Mutations in a minibinder against a YkgJ family cysteine cluster protein

The target is a YkgJ family cysteine cluster protein from Planctomycetota, and the sequence used here may represent a single domain of it. The binder is an 89-residue minibinder.

Target sequence: MTAAAAGSESGAGVPEQSGAGEPWYREGLQFTCTQCGDCCTGAPGDVWVTDEELREIADYLGKPIGEIRLFHTRLIRGRMLLTEFGNGDCTFFDPRGRKCTVYKARPVQCRTWPFWNSHLASPQAWQSVCEKCPGSGEGAFFSLEQIQERASRIDM

Starting binder sequence: GLERILERLLKRAYPEDADDVLVQPPRGDGRFLITIDRLNIEALVLLRMENGRIVEYEVAVASSASEENKRIVRRVAREAVEEYRRLRQ

The site includes a target helix bearing E67, L70 and F71, the nearby loop residue K63, and a loop bearing E84 and F85. In the starting design, binder L44 rests against target L70 and F71, binder A62 against F71, and binder Q24 against F85. Polar contacts accompany this packing: binder R27 and E42 form salt bridges with target E84 and K63, respectively, while binder S63 hydrogen bonds to E67 and binder R31 to the backbone of L70.

All structures here are computed, and every statement about binding is a prediction from the modeled interface, not a measurement. Each mutant is made from and compared with the best design so far, called the reference. Mutations always refer to binder positions.

1. R27I replaces a loop arginine that forms a salt bridge with target E84. If this mutation is introduced, the predicted verdict for binding is essentially no change. The isoleucine lies against E84 without pairing with its charge, which suggests that the salt bridge adds little or that packing can stand in for it. The starting design remains the reference.

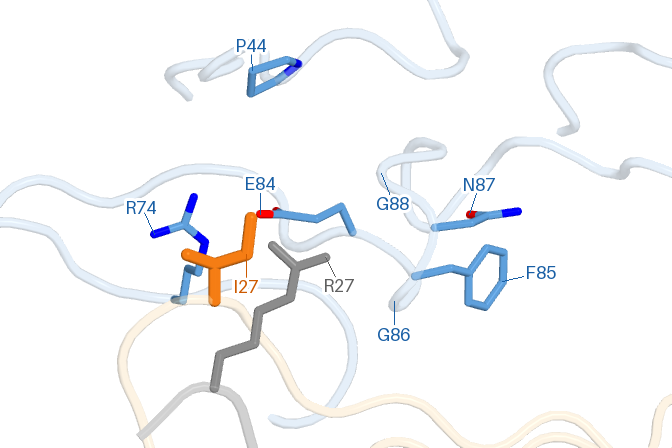
R27I is shown with the old side chain in gray, the new one in orange and target residues, including R74, E84 and F85, in blue. Only one of the repeated predictions is pictured each time, with dashes for its possible hydrogen bonds; the discussion ignores those that don't recur across predictions.

2. E42T shortens a residue in the binder's third strand and removes the charge that pairs with target K63. The bottom line is that modeled binding is about the same. T42 meets target F71, binder P26 gains a backbone hydrogen bond with target G86, and binder R27 reaches target R74, while binder L44 loses touch with L70. These gains and losses may offset one another, and the mutation is not kept.

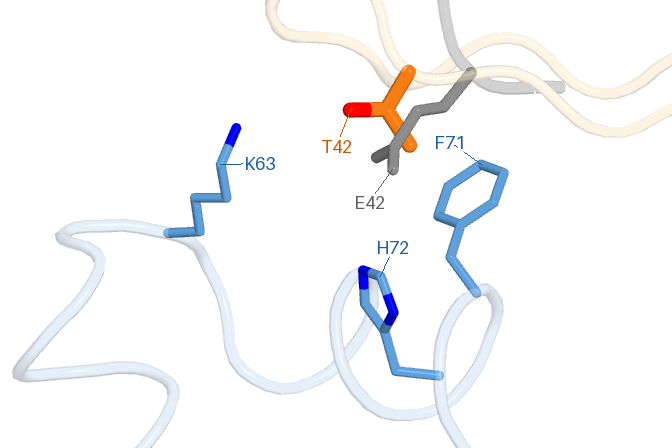
E42T is shown with target K63, F71 and H72.

3. E42Y replaces the same glutamate, the partner of target K63, with a large aromatic residue. When tyrosine is put here, predicted affinity for the target falls. The mutant cannot be placed reliably on the target, so its contacts are unknown. Since threonine also removes the charge and is tolerated, the bulk of the ring is the likelier cause. E42 stays.

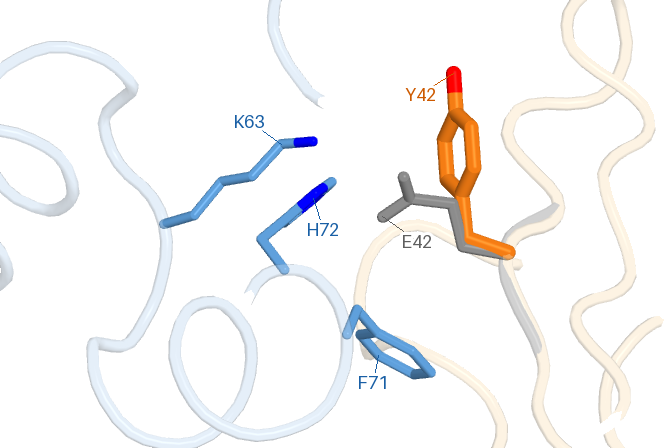
E42Y is laid onto the earlier design's pose, beside target K63, F71 and H72.

4. Q24L changes a first-strand glutamine that lies against target F85. In summary, predicted binding moves in neither direction. Leucine contacts F85 as glutamine does, suggesting that the position supplies a surface for the ring and has little need of the polar amide. The reference is unchanged.

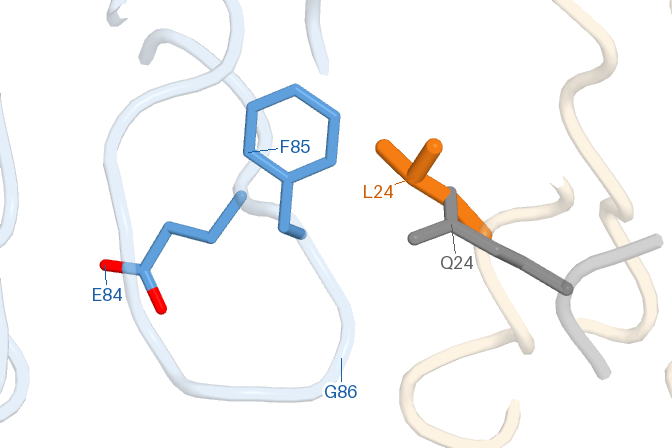
Q24L is shown with target E84, F85 and G86.

5. V45I slightly enlarges a third-strand residue that has no consistent contact with the target. With this mutation, the computed verdict is no appreciable change in binding. I45 also stays out of the interface, which probably explains the tolerance. Binder R31 gains a hydrogen bond to the backbone of target T73 without evident benefit, and V45 is retained.

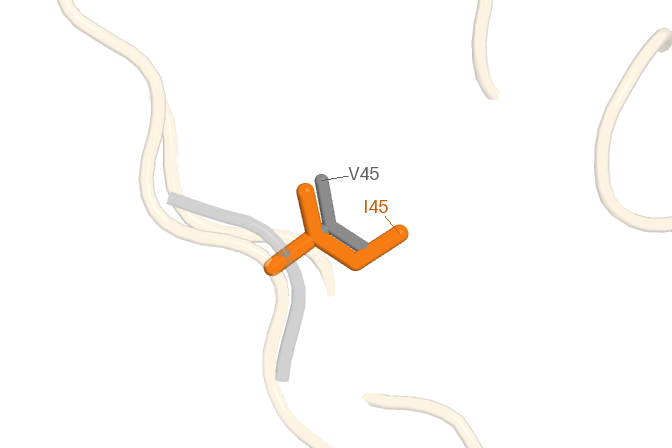
V45I is shown with the old binder laid onto the new pose and no target residue near enough to draw.

6. G30H adds a side chain to a loop glycine that makes no steady contact with the target. The bottom line is improved predicted binding. H30 makes no steady contact either, but binder L33, in the second strand, now rests against target F85. Replacing a flexible glycine may restrict the loop and help seat the adjoining strand, although the contacts do not establish this. G30H is carried forward in the new reference.

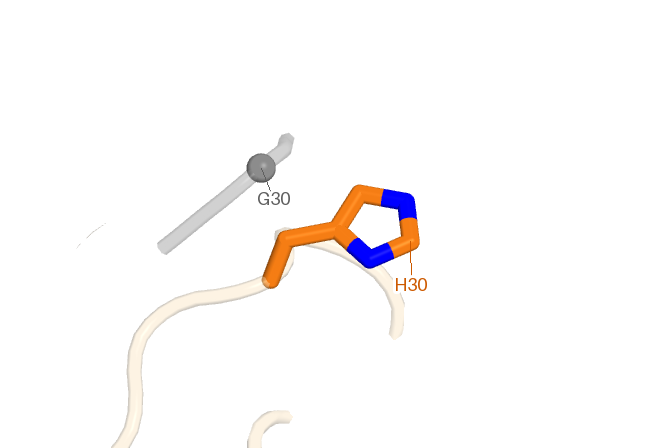
G30H is shown with no target residue near enough to draw.

7. V61W places tryptophan in the fourth strand, where valine only grazes target F71. When it is put into the binder, expected affinity falls sharply. No dependable model of the complex emerges, so contacts cannot explain the loss. The large indole may crowd the surface around F71 or disturb the binder's own packing. The G30H design remains the reference.

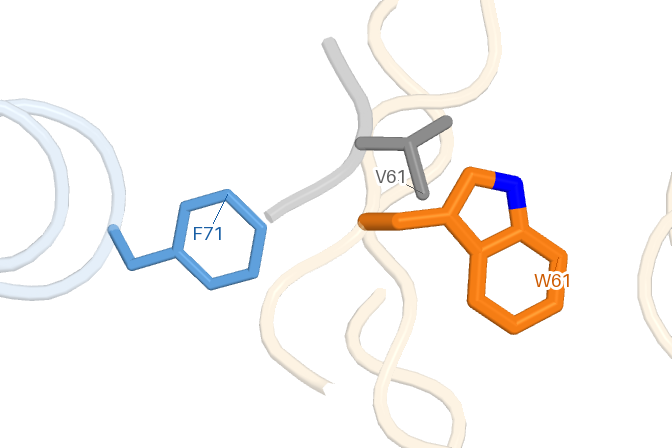
V61W is shown with target F71.

8. P26I replaces a loop proline that has no persistent contact with the target. In summary, the direction of predicted binding is strongly upward. I26 nestles against target T83 and F85, binder R27 gains a backbone-to-backbone hydrogen bond with target E84, and binder L33 now reaches target F71. Isoleucine probably buries more nonpolar surface, and removing the proline ring may also free the main chain to pair with the target loop. The reference becomes P26I/G30H.

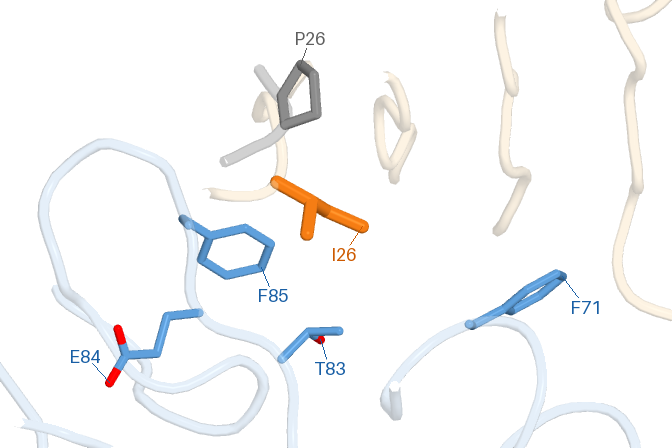
P26I is shown with target F71, T83, E84 and F85.

9. R27P alters an arginine that now engages target E84 through packing, a salt bridge and a main-chain hydrogen bond, and also has a backbone hydrogen bond to target R74. If proline is introduced, the predicted verdict is a large impairment of binding. P27 touches target F85 and G86 instead, the polar contacts disappear, and binder L33 loses F71. Proline has no amide hydrogen and constrains the main chain, so disrupted backbone pairing is a likely cause, particularly as isoleucine is tolerated here in the starting design. R27 stays.

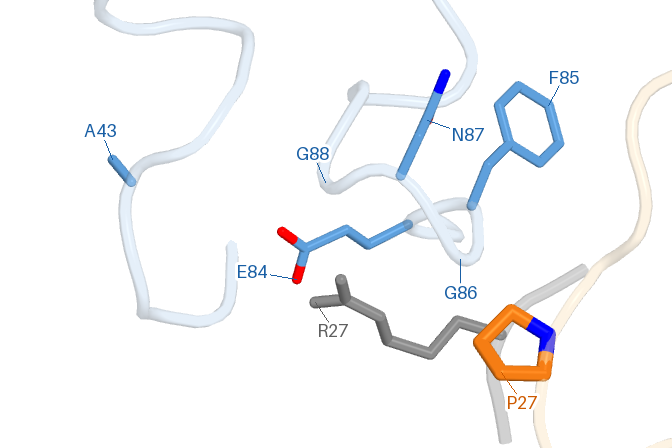
R27P is shown with target residues including E84, F85 and G86.

10. S64V puts a branched, nonpolar residue in place of a loop serine that lacks any steady target contact. The bottom line is that computed binding is largely unaffected. Valine finds no partner on the target either, so its extra hydrophobic surface presumably goes unused. The mutation is not carried forward.

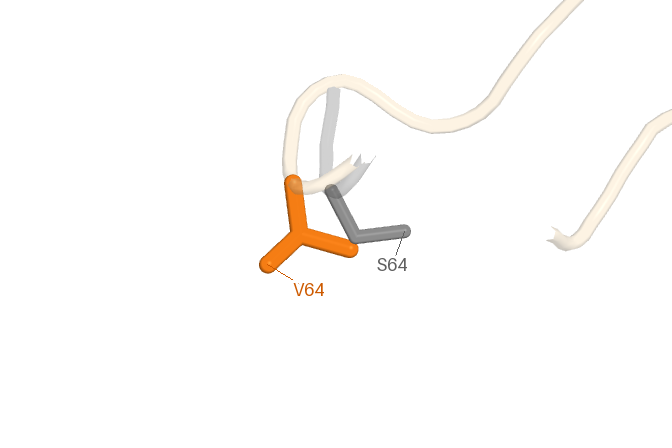
S64V is shown with no target residue close enough to include.

11. E42Q neutralizes a glutamate that, in the current reference, pairs with target K63, lies against F71 and hydrogen bonds to H72. When glutamine is put here, predicted affinity holds. Q42 hydrogen bonds to K63 and still touches F71, but the bond to H72 is gone and binder A60 loses its contact with F71. Together with E42T and E42Y, this suggests that size matters more than charge at this position. The reference keeps E42.

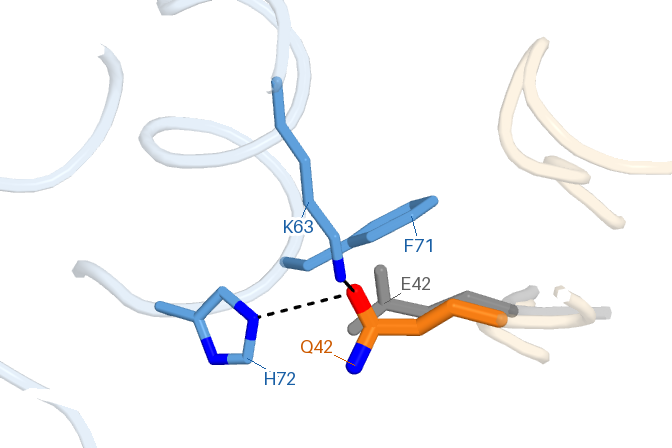
E42Q is shown with target K63, F71 and H72.

12. R27I is now made in the P26I/G30H background, where the arginine has backbone hydrogen bonds with target R74 and E84, as well as packing and a salt bridge with E84. In summary, modeled binding shows no clear shift. I27 loses the salt bridge and the bond to R74 but preserves the packing and backbone pairing with E84. The contrast with proline supports the inference that the main chain matters more here than the charge. The reference is unchanged.

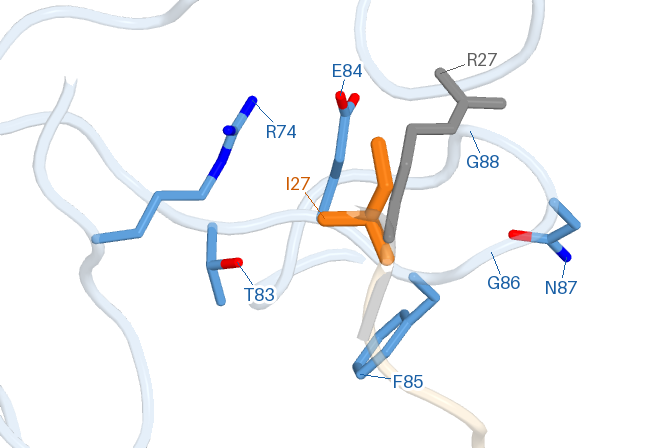
R27I is shown with target residues including R74, T83, E84 and F85.

13. A62S adds a hydroxyl to a loop alanine that sits against target F71. With serine introduced, the expected verdict for binding is little or no change. S62 keeps the contact with F71 and gains no hydrogen bond to the target. Either small side chain apparently fits beside the ring, and A62 is retained.

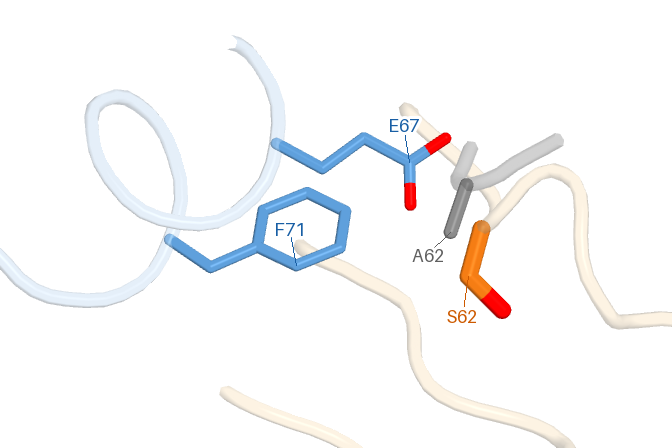
A62S is shown with target E67 and F71.

14. Q24H substitutes histidine for the glutamine that rests on target F85. The bottom line is that predicted binding stays about level. H24 also rests on F85, and, as with leucine, a side chain of similar reach seems to serve despite its different chemistry. The reference keeps Q24.

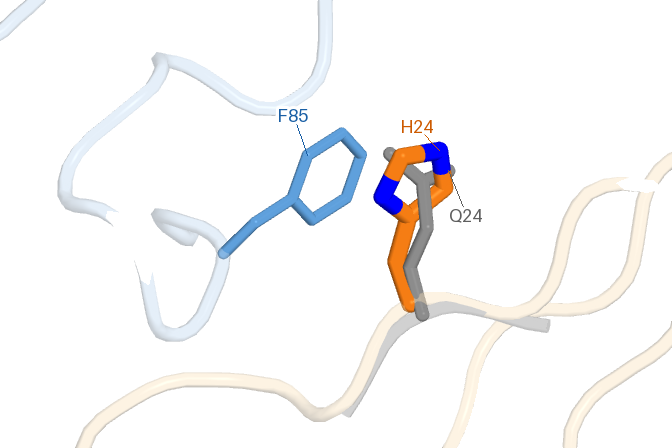
Q24H is shown with target F85.

15. Q24V exchanges the same glutamine, in contact with target F85, for valine. When valine is put into the binder, predicted affinity drops steeply. V24 still touches F85, but binder L33 no longer meets target F71. Nonpolar character alone is an unlikely cause, because leucine is tolerated in the starting design. Valine is shorter than glutamine, leucine and histidine and branches at the beta carbon, so it may shift how the sheet sits on the two target rings. The mutation is discarded.

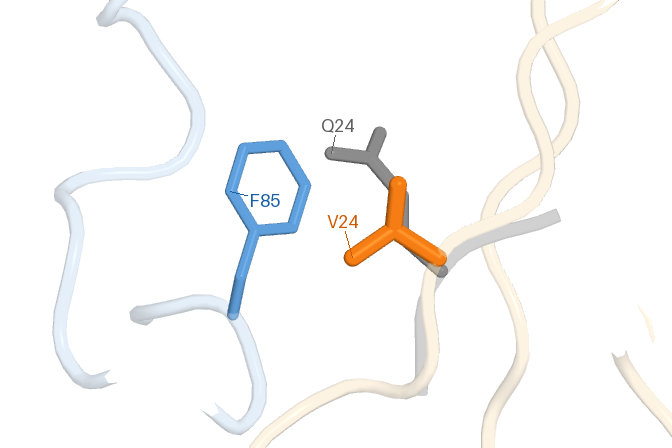
Q24V is shown with target F85.

16. D37N converts a loop aspartate with no steady target contact into its neutral amide. In summary, the direction of computed binding is upward. N37 hydrogen bonds to target D94, and nearby binder T35 gains hydrogen bonding to target R96, partly through the backbone. Aspartate would tend to repel D94, whereas asparagine can donate a hydrogen bond to it, which plausibly lets this part of the binder settle against the target loop. The reference becomes P26I/G30H/D37N.

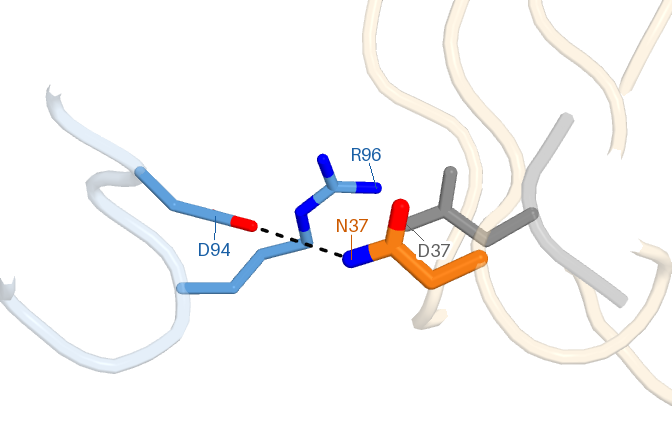
D37N is shown with target D94 and R96.

17. R27Y replaces an arginine that, in this reference, touches target P44 and holds E84 through a salt bridge and backbone pairing. If tyrosine is introduced, the predicted verdict is no real change in binding. Y27 keeps the backbone bond and lies against target E84 and G86, while binder I26 loses its contact with T83. The position again appears to accept a very different side chain as long as the main chain can still pair. R27 is retained.

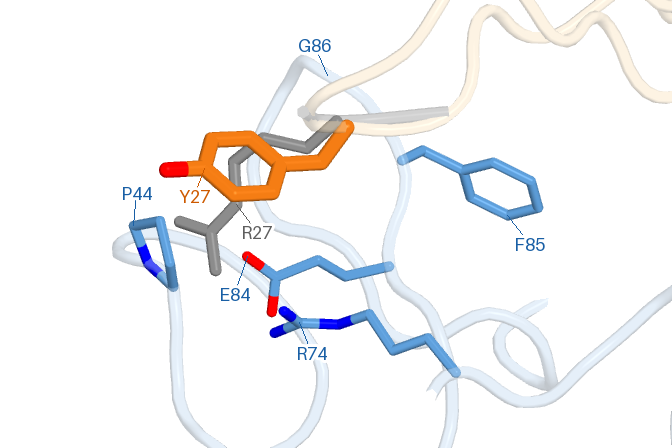
R27Y is shown with target P44, R74, E84, F85 and G86.

18. D20S removes a loop carboxylate from a residue that has both a salt bridge and a backbone hydrogen bond with target R96. The bottom line is poorer predicted binding. S20 only brushes R96, binder L22 loses its packing against target P95 and R96, and binder T35 loses its backbone hydrogen bond to R96. The aspartate may hold the arginine where these other residues can engage it, which would explain why the loss spreads beyond the mutated position. D20 stays.

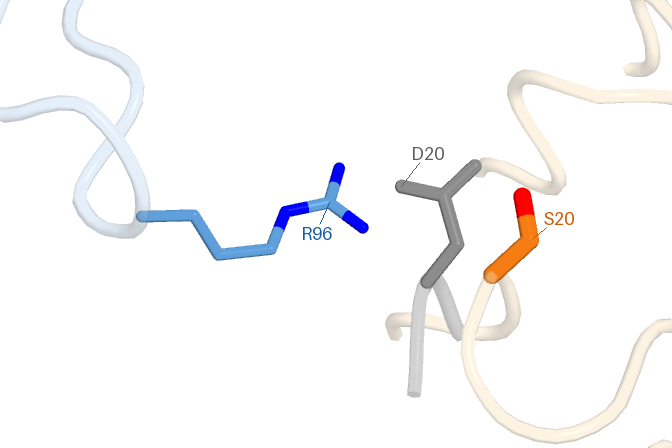
D20S is shown with target R96.

The best design overall is P26I/G30H/D37N. It is predicted to bind far better than the starting design, and its interface is modeled with confidence.

Final binder sequence: GLERILERLLKRAYPEDADDVLVQPIRGDHRFLITINRLNIEALVLLRMENGRIVEYEVAVASSASEENKRIVRRVAREAVEEYRRLRQ

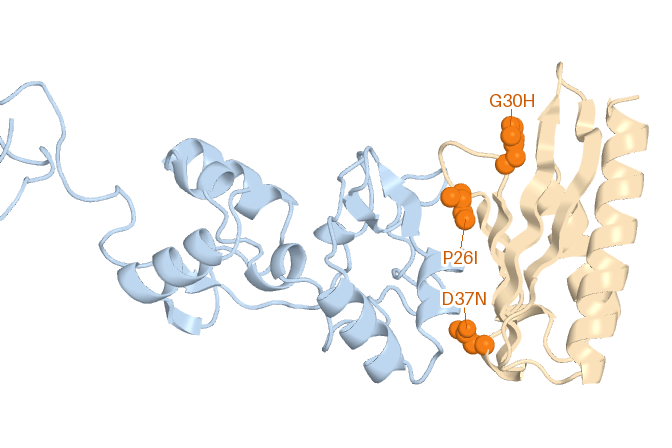
The final complex is shown with the target in pale blue, the binder in pale orange and the side chains of P26I/G30H/D37N as orange spheres.

The predictions favor a binder that covers the target's F71 and F85 rings with closely fitting side chains. Binder L33 spans both, and the aliphatic I26, whose introduction gives the largest predicted gain, covers target T83 and F85. Binder L44, A60 and A62 pack around F71, with serine also accepted at 62. Position 24 suits a side chain with the reach of glutamine, leucine or histidine, and position 42 a small or medium polar one that need not be charged. Histidine is favored over glycine at 30, apparently through an indirect effect.

Around this core, the models favor main-chain pairing of binder positions 25 and 27 with target G86 and E84, with arginine, isoleucine and tyrosine all acceptable at 27. The target's D94 to R96 loop is best met by an acidic residue at binder position 20 and a neutral amide at 37, supported by packing from L22 and hydrogen bonding from T35. Binder S63 hydrogen bonds to E67 on the target helix. The roles of L22, P25, L33, T35, L44, A60 and S63 rest on modeled contacts alone, since none is mutated. The predictions argue against proline at 26 or 27, valine at 24, bulky aromatic residues such as tyrosine at 42 or tryptophan at 61, a negative charge facing target D94, and loss of the one facing target R96.